Q: Which surface of the target does this binder cover?

A: Mostly a patch of beta strands and their adjoining loops. The target is a lipoprotein SmpA/OmlA domain-containing protein from Rhodocyclales, and the design is a 92-residue minibinder.

Q: Here is the target sequence: MIVVAMFALTACASHGTRFDMADVEAMQPGVTTYDEAVQKLGKPKAQNFAADGSKTVTWIYATALGARGTKIAFDKDGKMVRIMSKVE

And here is the starting binder: SDPETDPDHNFIMLRVVLPELRKIAKGKFRRRIKRLEKRLKKVGKNPKAKEVVARAFSRFIKKNGGGFPSEKVGEEFVEEMMEAVDEAEKVN

In silico complex, binder last:
Amino acid sequence: MIVVAMFALTACASHGTRFDMADVEAMQPGVTTYDEAVQKLGKPKAQNFAADGSKTVTWIYATALGARGTKIAFDKDGKMVRIMSKVE
Amino acid sequence: SDPETDPDHNFIMLRVVLPELRKIAKGKFRRRIKRLEKRLKKVGKNPKAKEVVARAFSRFIKKNGGGFPSEKVGEEFVEEMMEAVDEAEKVN
């Protein structure tokens, strides 16, 4: 029932931009920029800034079939520091 | 970054997933989701209560690989989150 309905109406049941966790895992500390992360993962759900200009950024993609999310830290120059959490 | 989960991140995930599940749910199941969404608004105002629910969400996701591959798994998800809210409301 739920699976069949989703199959017929896939275009209308999502939150966020679809992203693959493999793309998150391929990001390189010190190399991948925040702008590149936005290009791959879409618009972030939330950002939290620290006093030193660094930030943590949250992406979420959710459908009726489930959700995935990641939180990634970027330094003051916009370079990735590390993946802080993954939920898939 | 810790082996446990980020409670704020997991609570946001829960709050985002439920409306998506509700959009395709019907009958009694849909009404249970709506009830859960309403109760989570109050839970989200208490950091300790939020943490109880966020931990339950994390445990479910680890057990089930991050998804609801069938209607049965989606119903189990909602039941487990309702039980977690029951527990969290005792903190309030």

What are the comparisons based on?

A: The structures come from modelling and the binding effects are predicted from those structures, so neither is measured. Each candidate is built on the best design so far, called the template, and compared with it.

Q: What happens with S1H at the binder's N-terminus and E20N in helix 1?

A: The starting binder has no reliable placement on the target, so neither old residue has contacts to describe. Computed binding goes down. The candidate cannot be placed reliably either, leaving the drop unexplained, and the start remains the template.

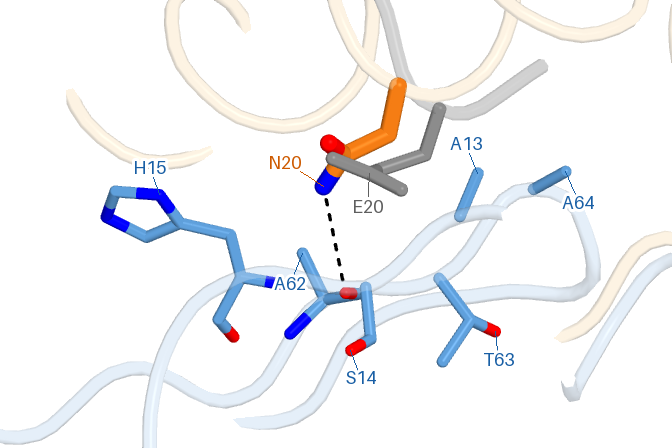
Binder edit E20N, with the old side chain gray, the new one orange, and target residues A13 to H15 and A62 to A64 blue. In every panel, a dashed line is a polar contact in that particular model; a bond that most other predictions lack is treated as absent in the text.

Q: What about E4Y in the N-terminal loop with G74K in helix 4?

A: Again, the old contacts are unknown. Predicted affinity increases greatly, and this candidate becomes the template. The binder now takes a defined position, with Y4 grazing target M84 and K74 grazing target A64. Such light contacts hardly explain the gain, and neither edit can be credited alone.

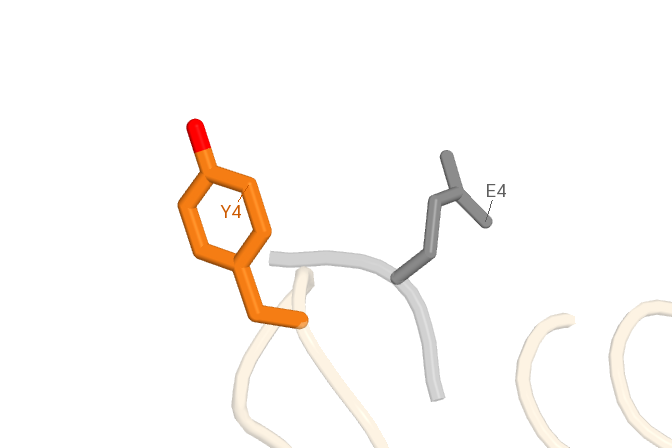
Binder edit E4Y, with no target residue near enough to be drawn.

Q: And K23Q together with I61R?

A: Binder K23 in helix 1 brushes target A13, while I61 in helix 3 rests against target V87. The pair is predicted to weaken binding severely. Both contacts persist, so the cost may come from putting a charge beside hydrophobic V87, though the edits are not separated.

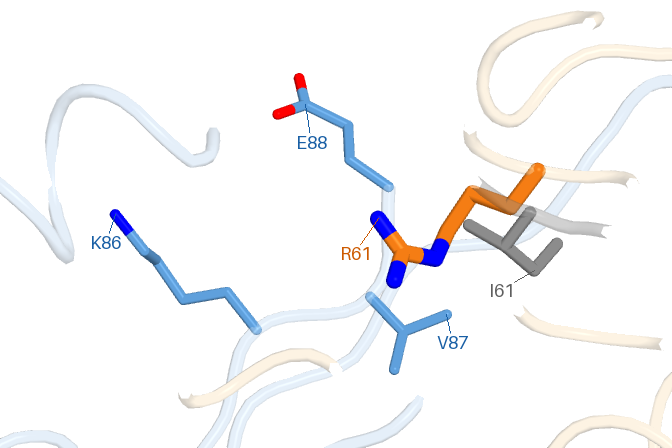
Binder edit I61R beside target K86, V87 and E88.

Q: How does E20L fare?

A: Binder E20 lies against target S14, A62 and T63. With leucine, predicted affinity decreases. L20 keeps those neighbours and adds target A13, so the contacts offer no clear reason for the loss.

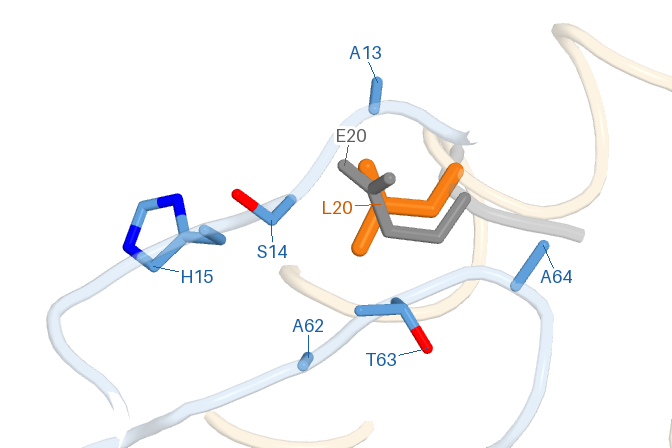
Binder edit E20L among target residues A13 to H15 and A62 to A64.

Q: What does K74W do?

A: Binder K74 makes only glancing contact with target A64. Computed binding goes down sharply, and the binder no longer has a dependable placement. The rigid, bulky ring may be hard to fit beside this target loop.

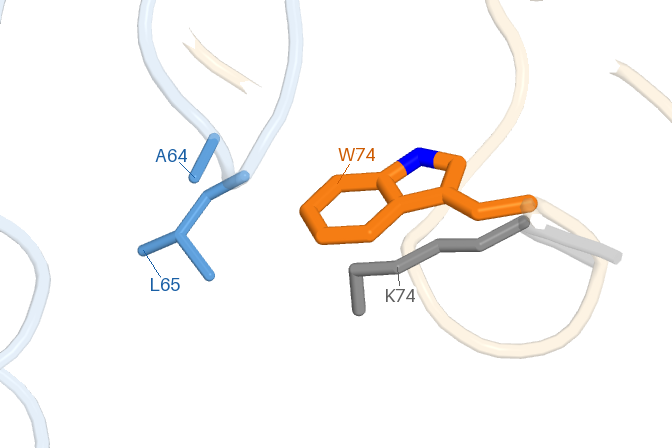
Binder edit K74W near target A64 and L65.

Q: Suppose a candidate combines M13I and F68Y?

A: Binder M13, in helix 1, nestles among target I60, A67, R68, G69 and V87. Binder F68, in a loop, covers target L65 and G66 and shares a backbone hydrogen bond with L65. Together the edits are predicted to impair binding greatly. No trustworthy complex emerges. The added hydroxyl might suit that nonpolar spot poorly, but this pair cannot assign blame.

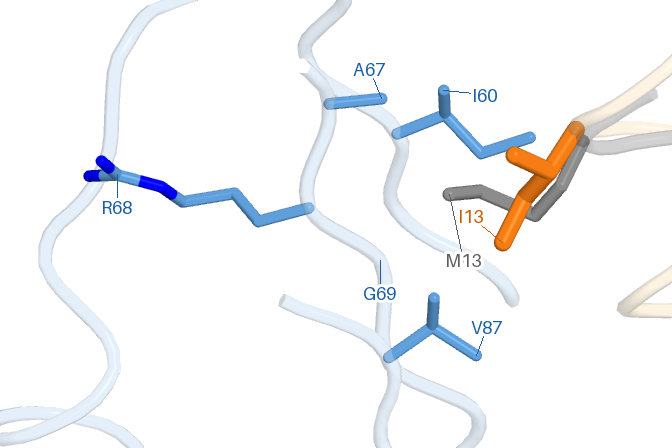
Binder edit M13I with target I60, A67, R68, G69 and V87.

Q: What about the loop edits D6Y and G67W?

A: Binder D6 forms a salt bridge with target K71, and binder G67 skims target L65 and G66. Predicted affinity decreases. W67 lies more fully against those two residues, but Y6 finds no lasting partner, and binder H9 loses target S85. Losing the charge pair plausibly outweighs any added packing.

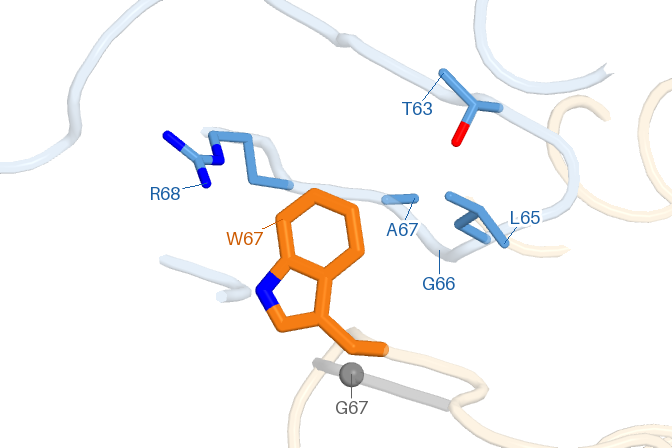
Binder edit G67W beside target T63 and L65 to R68.

Q: How about H9K in helix 1?

A: Binder H9 sits on the target strands, touching G69, T70, K71 and S85. Lysine is predicted to weaken binding markedly, and the binder's position becomes uncertain. A flexible, positive side chain may both lose the ring's fit and repel target K71.

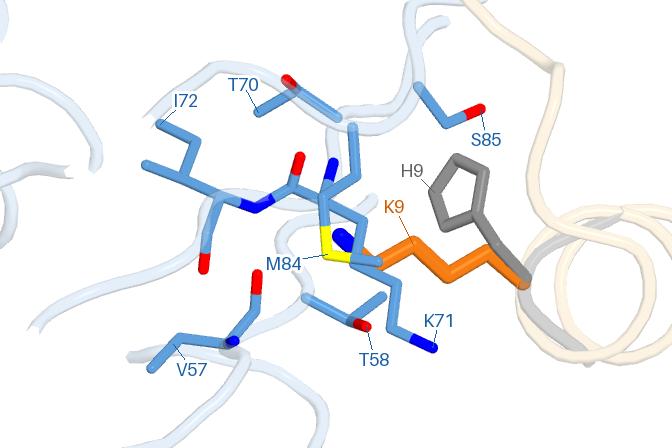
Binder edit H9K, overlaid on the template's pose, near target T58, T70, K71 and S85.

Q: And G66D in the binder?

A: This loop glycine makes backbone-to-backbone hydrogen bonds with target A67 and E88. Computed binding goes down steeply. D66 loses both bonds and only brushes target L65 and E88. Glycine probably permits a backbone shape or close approach that a side chain obstructs.

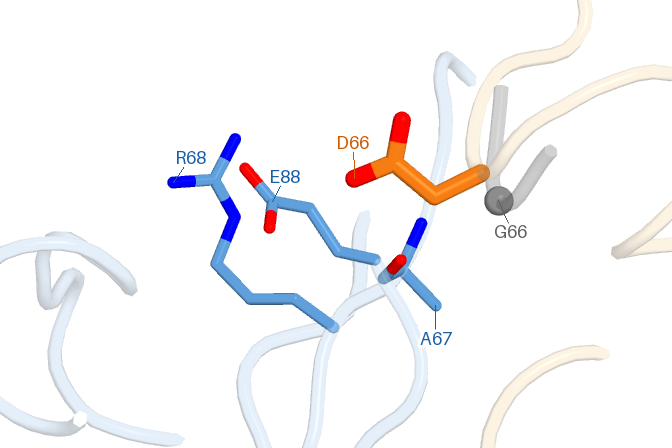
Binder edit G66D near target A67, R68 and E88.

Q: What comes of F68M?

A: Binder F68 leans on target L65 and G66, with its backbone bonded to L65. There is a large decrease in predicted affinity, and no reliable binding arrangement remains. Methionine is also hydrophobic, which suggests that the phenyl ring's particular shape matters.

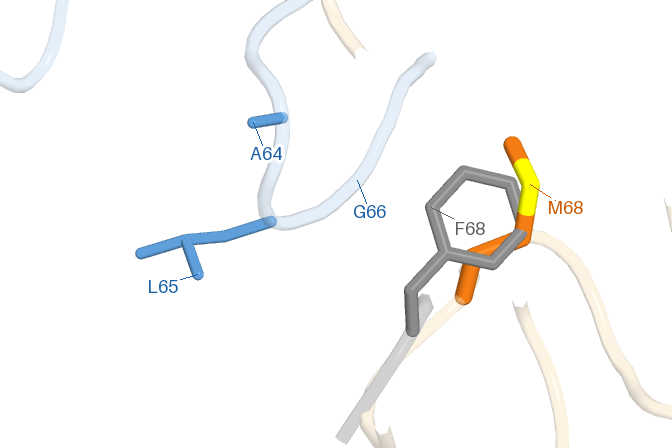
Binder edit F68M next to target A64, L65 and G66.

Q: What does T5H do in the N-terminal loop?

A: Binder T5 has no consistent contact with the target. The edit is predicted to improve binding and joins E4Y and G74K in the template. H5 has no regular partner either, but neighbouring Y4 now settles against target I83 and K86 and makes a backbone hydrogen bond to S85. The benefit seems indirect, perhaps through a shift in the loop.

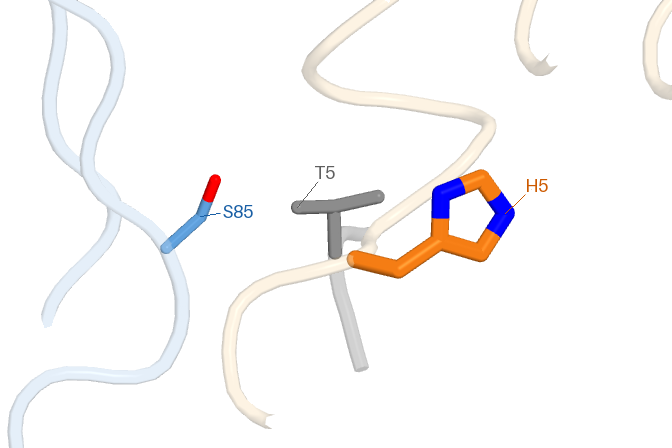
Binder edit T5H with target S85.

Q: How does a candidate with Y4E and G66R compare?

A: Binder Y4 lies on target I83, S85 and K86, and binder G66 bonds to the backbone of target A67 and E88. Computed binding goes down. E4 disengages and R66 merely grazes E88, while binder H9 and I61 lose target S85 and V87, respectively. A new hydrogen bond from binder E20 to the backbone of target S14 apparently cannot compensate. Either edit could be responsible.

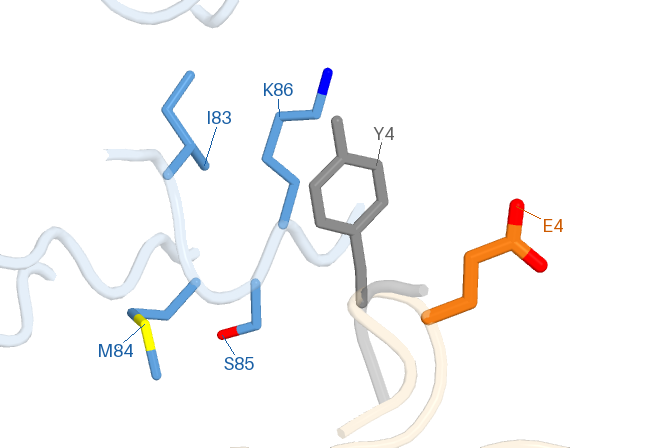
Binder edit Y4E alongside target I83 to K86.

Q: What about I61M?

A: Binder I61 touches target V87. Methionine is predicted to strengthen binding, and it is carried forward. M61 keeps V87 and also reaches target A67, while binder H9 gains a hydrogen bond to the backbone of target T70. A longer, flexible, uncharged side chain probably fills this hydrophobic space better.

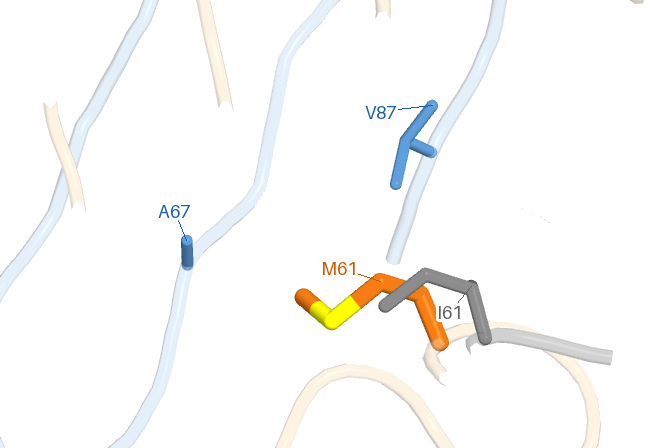
Binder edit I61M with target A67 and V87.

Q: And H5F paired with G67K?

A: Binder H5 has no steady partner, and G67 lightly touches target L65 and G66. Predicted affinity increases, so both edits enter the template. F5 just reaches target M84, K67 keeps the same light contacts, and binder E20 picks up target H15. These small changes do not reveal which edit helps.

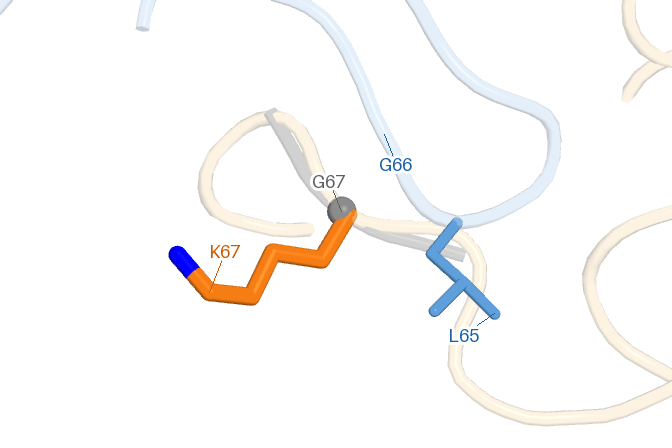
Binder edit G67K beside target L65 and G66.

Q: What happens with E20I?

A: Binder E20 now meets target S14, H15, A62 and T63. Computed binding stays about level, and the template keeps glutamate. I20 trades S14 and H15 for target A13 and A64. Binder K74 gains a hydrogen bond to the A64 backbone, while binder I24 loses contact with A64. The gains and losses may cancel.

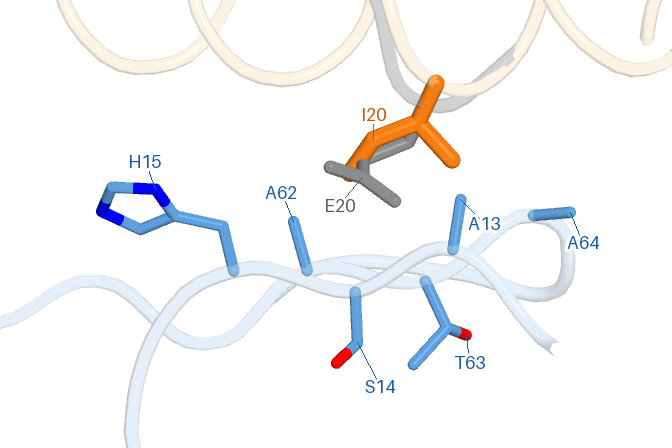
Binder edit E20I among target residues A13 to H15 and A62 to A64.

Q: How does E20L behave on this template?

A: It replaces the same glutamate, against target S14, H15, A62 and T63. Predicted affinity is essentially unchanged, and the edit is not kept. L20 exchanges H15 for target A13. Since leucine is unfavourable on the earlier template, its effect appears to depend on the rest of the binder.

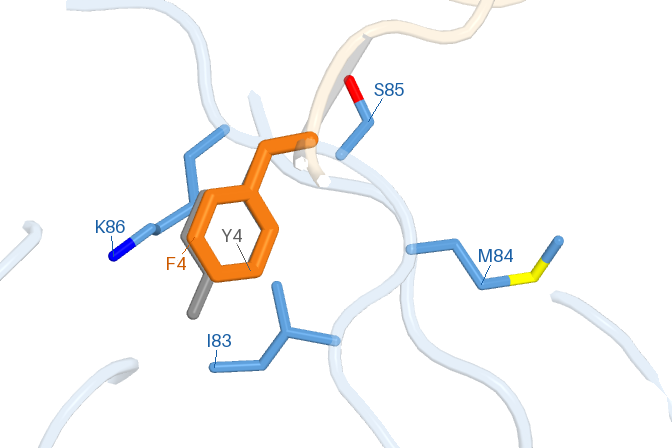
Binder edit E20L with target A13 to H15 and A62 to A64.

Q: What about Y4F?

A: Binder Y4 rests on target I83, S85 and K86, with a backbone hydrogen bond to S85. Computed binding holds about steady, and tyrosine stays. F4 preserves all those interactions, suggesting that the hydroxyl adds little.

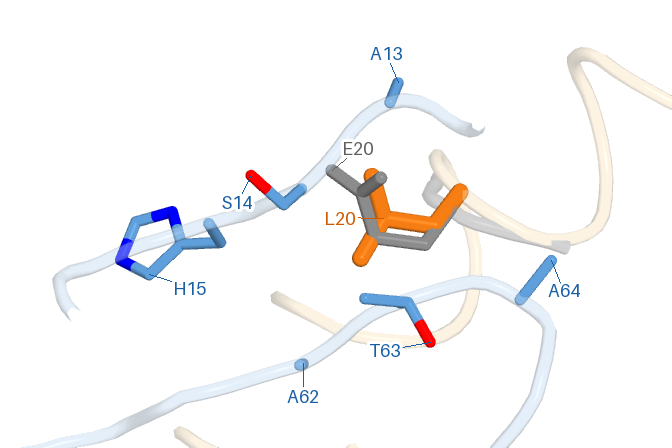
Binder edit Y4F alongside target I83 to K86.

Q: And M13I by itself?

A: Binder M13 spans target I60, A67, R68, G69 and V87. Predicted affinity hardly moves, so the template stands. I13 retains only I60 and V87, but binder H9 now reaches target I60, and binder V17 meets target A62 and A67. Meanwhile H9 loses target K71, and binder E20 loses target H15 and A62. The helix seems to adjust around the shorter side chain. This casts suspicion on F68Y in the earlier pair, although the templates differ.

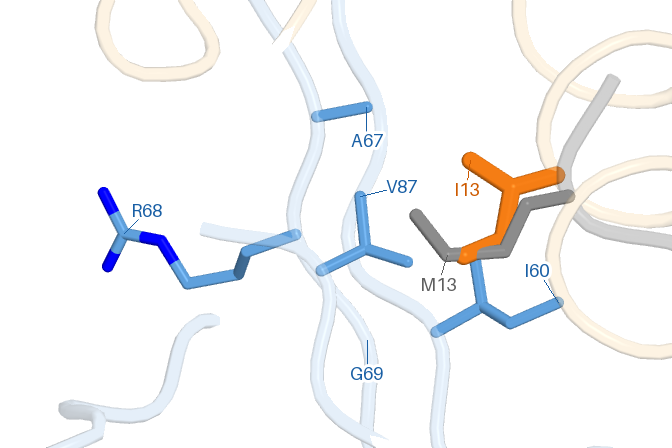
Binder edit M13I facing target I60, A67 to G69 and V87.

Q: What do M13Y and F68K do together?

A: Binder M13 occupies that same patch around target I60 and V87, and F68 lies over target L65 and G66. The combination is predicted to impair binding severely, leaving no dependable placement. Tyrosine may crowd the strands, or lysine may be a poor substitute for the ring against L65; the effects cannot be separated.

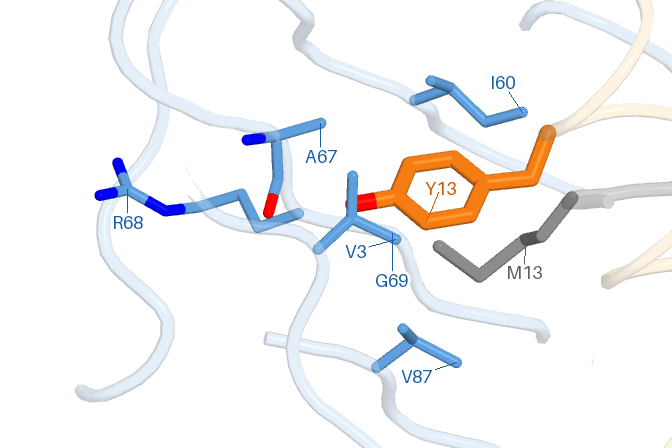
Binder edit M13Y with target V3, I60, A67 to G69 and V87.

Q: Which candidate ranks highest overall?

A: The one carrying E4Y, T5F, I61M, G67K and G74K relative to the start. Its predicted binding is far stronger than the starting binder's, and its interface is modelled with confidence.

Its sequence is: SDPYFDPDHNFIMLRVVLPELRKIAKGKFRRRIKRLEKRLKKVGKNPKAKEVVARAFSRFMKKNGGKFPSEKVKEEFVEEMMEAVDEAEKVN

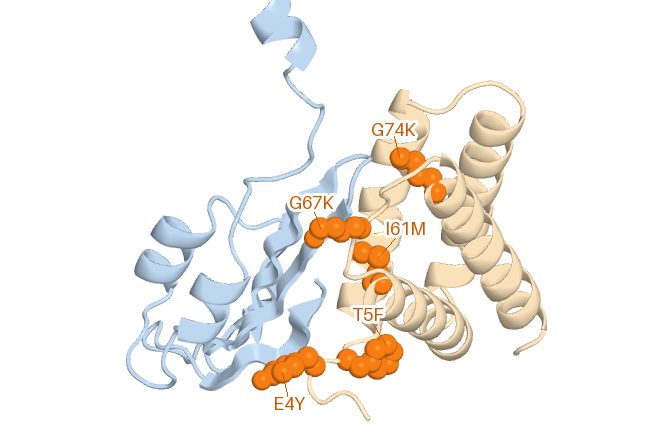
The whole complex, with the target pale blue, the binder pale orange, and side chains that differ from the start as orange spheres.

Q: So what does this target want from a binder?

A: The predictions favor a helix laid across the target strands, with loops gripping on either side. On that helix they favor histidine at binder position 9, near target T70 and K71, and methionine or isoleucine at 13, against target I60 and V87. From helix 3, methionine at 61 suits target A67 and V87.

In the binder's loops, they favor tyrosine or phenylalanine at 4 along target I83 to K86, aspartate at 6 opposite target K71, glycine at 66 for backbone pairing, and phenylalanine at 68 over target L65. Binder F5, K67 and K74 belong to the best design, but each arrives with another edit, so their individual worth is uncertain. Position 20 accepts glutamate, isoleucine or leucine in that design.

The clearest things to avoid, by these predictions, are lysine at binder position 9, aspartate at 66, methionine at 68 and tryptophan at 74. Paired edits also argue, less firmly, against a charge at 4, 61 or 68, arginine at 66, tyrosine at 13 or 68, and giving up the salt bridge at 6.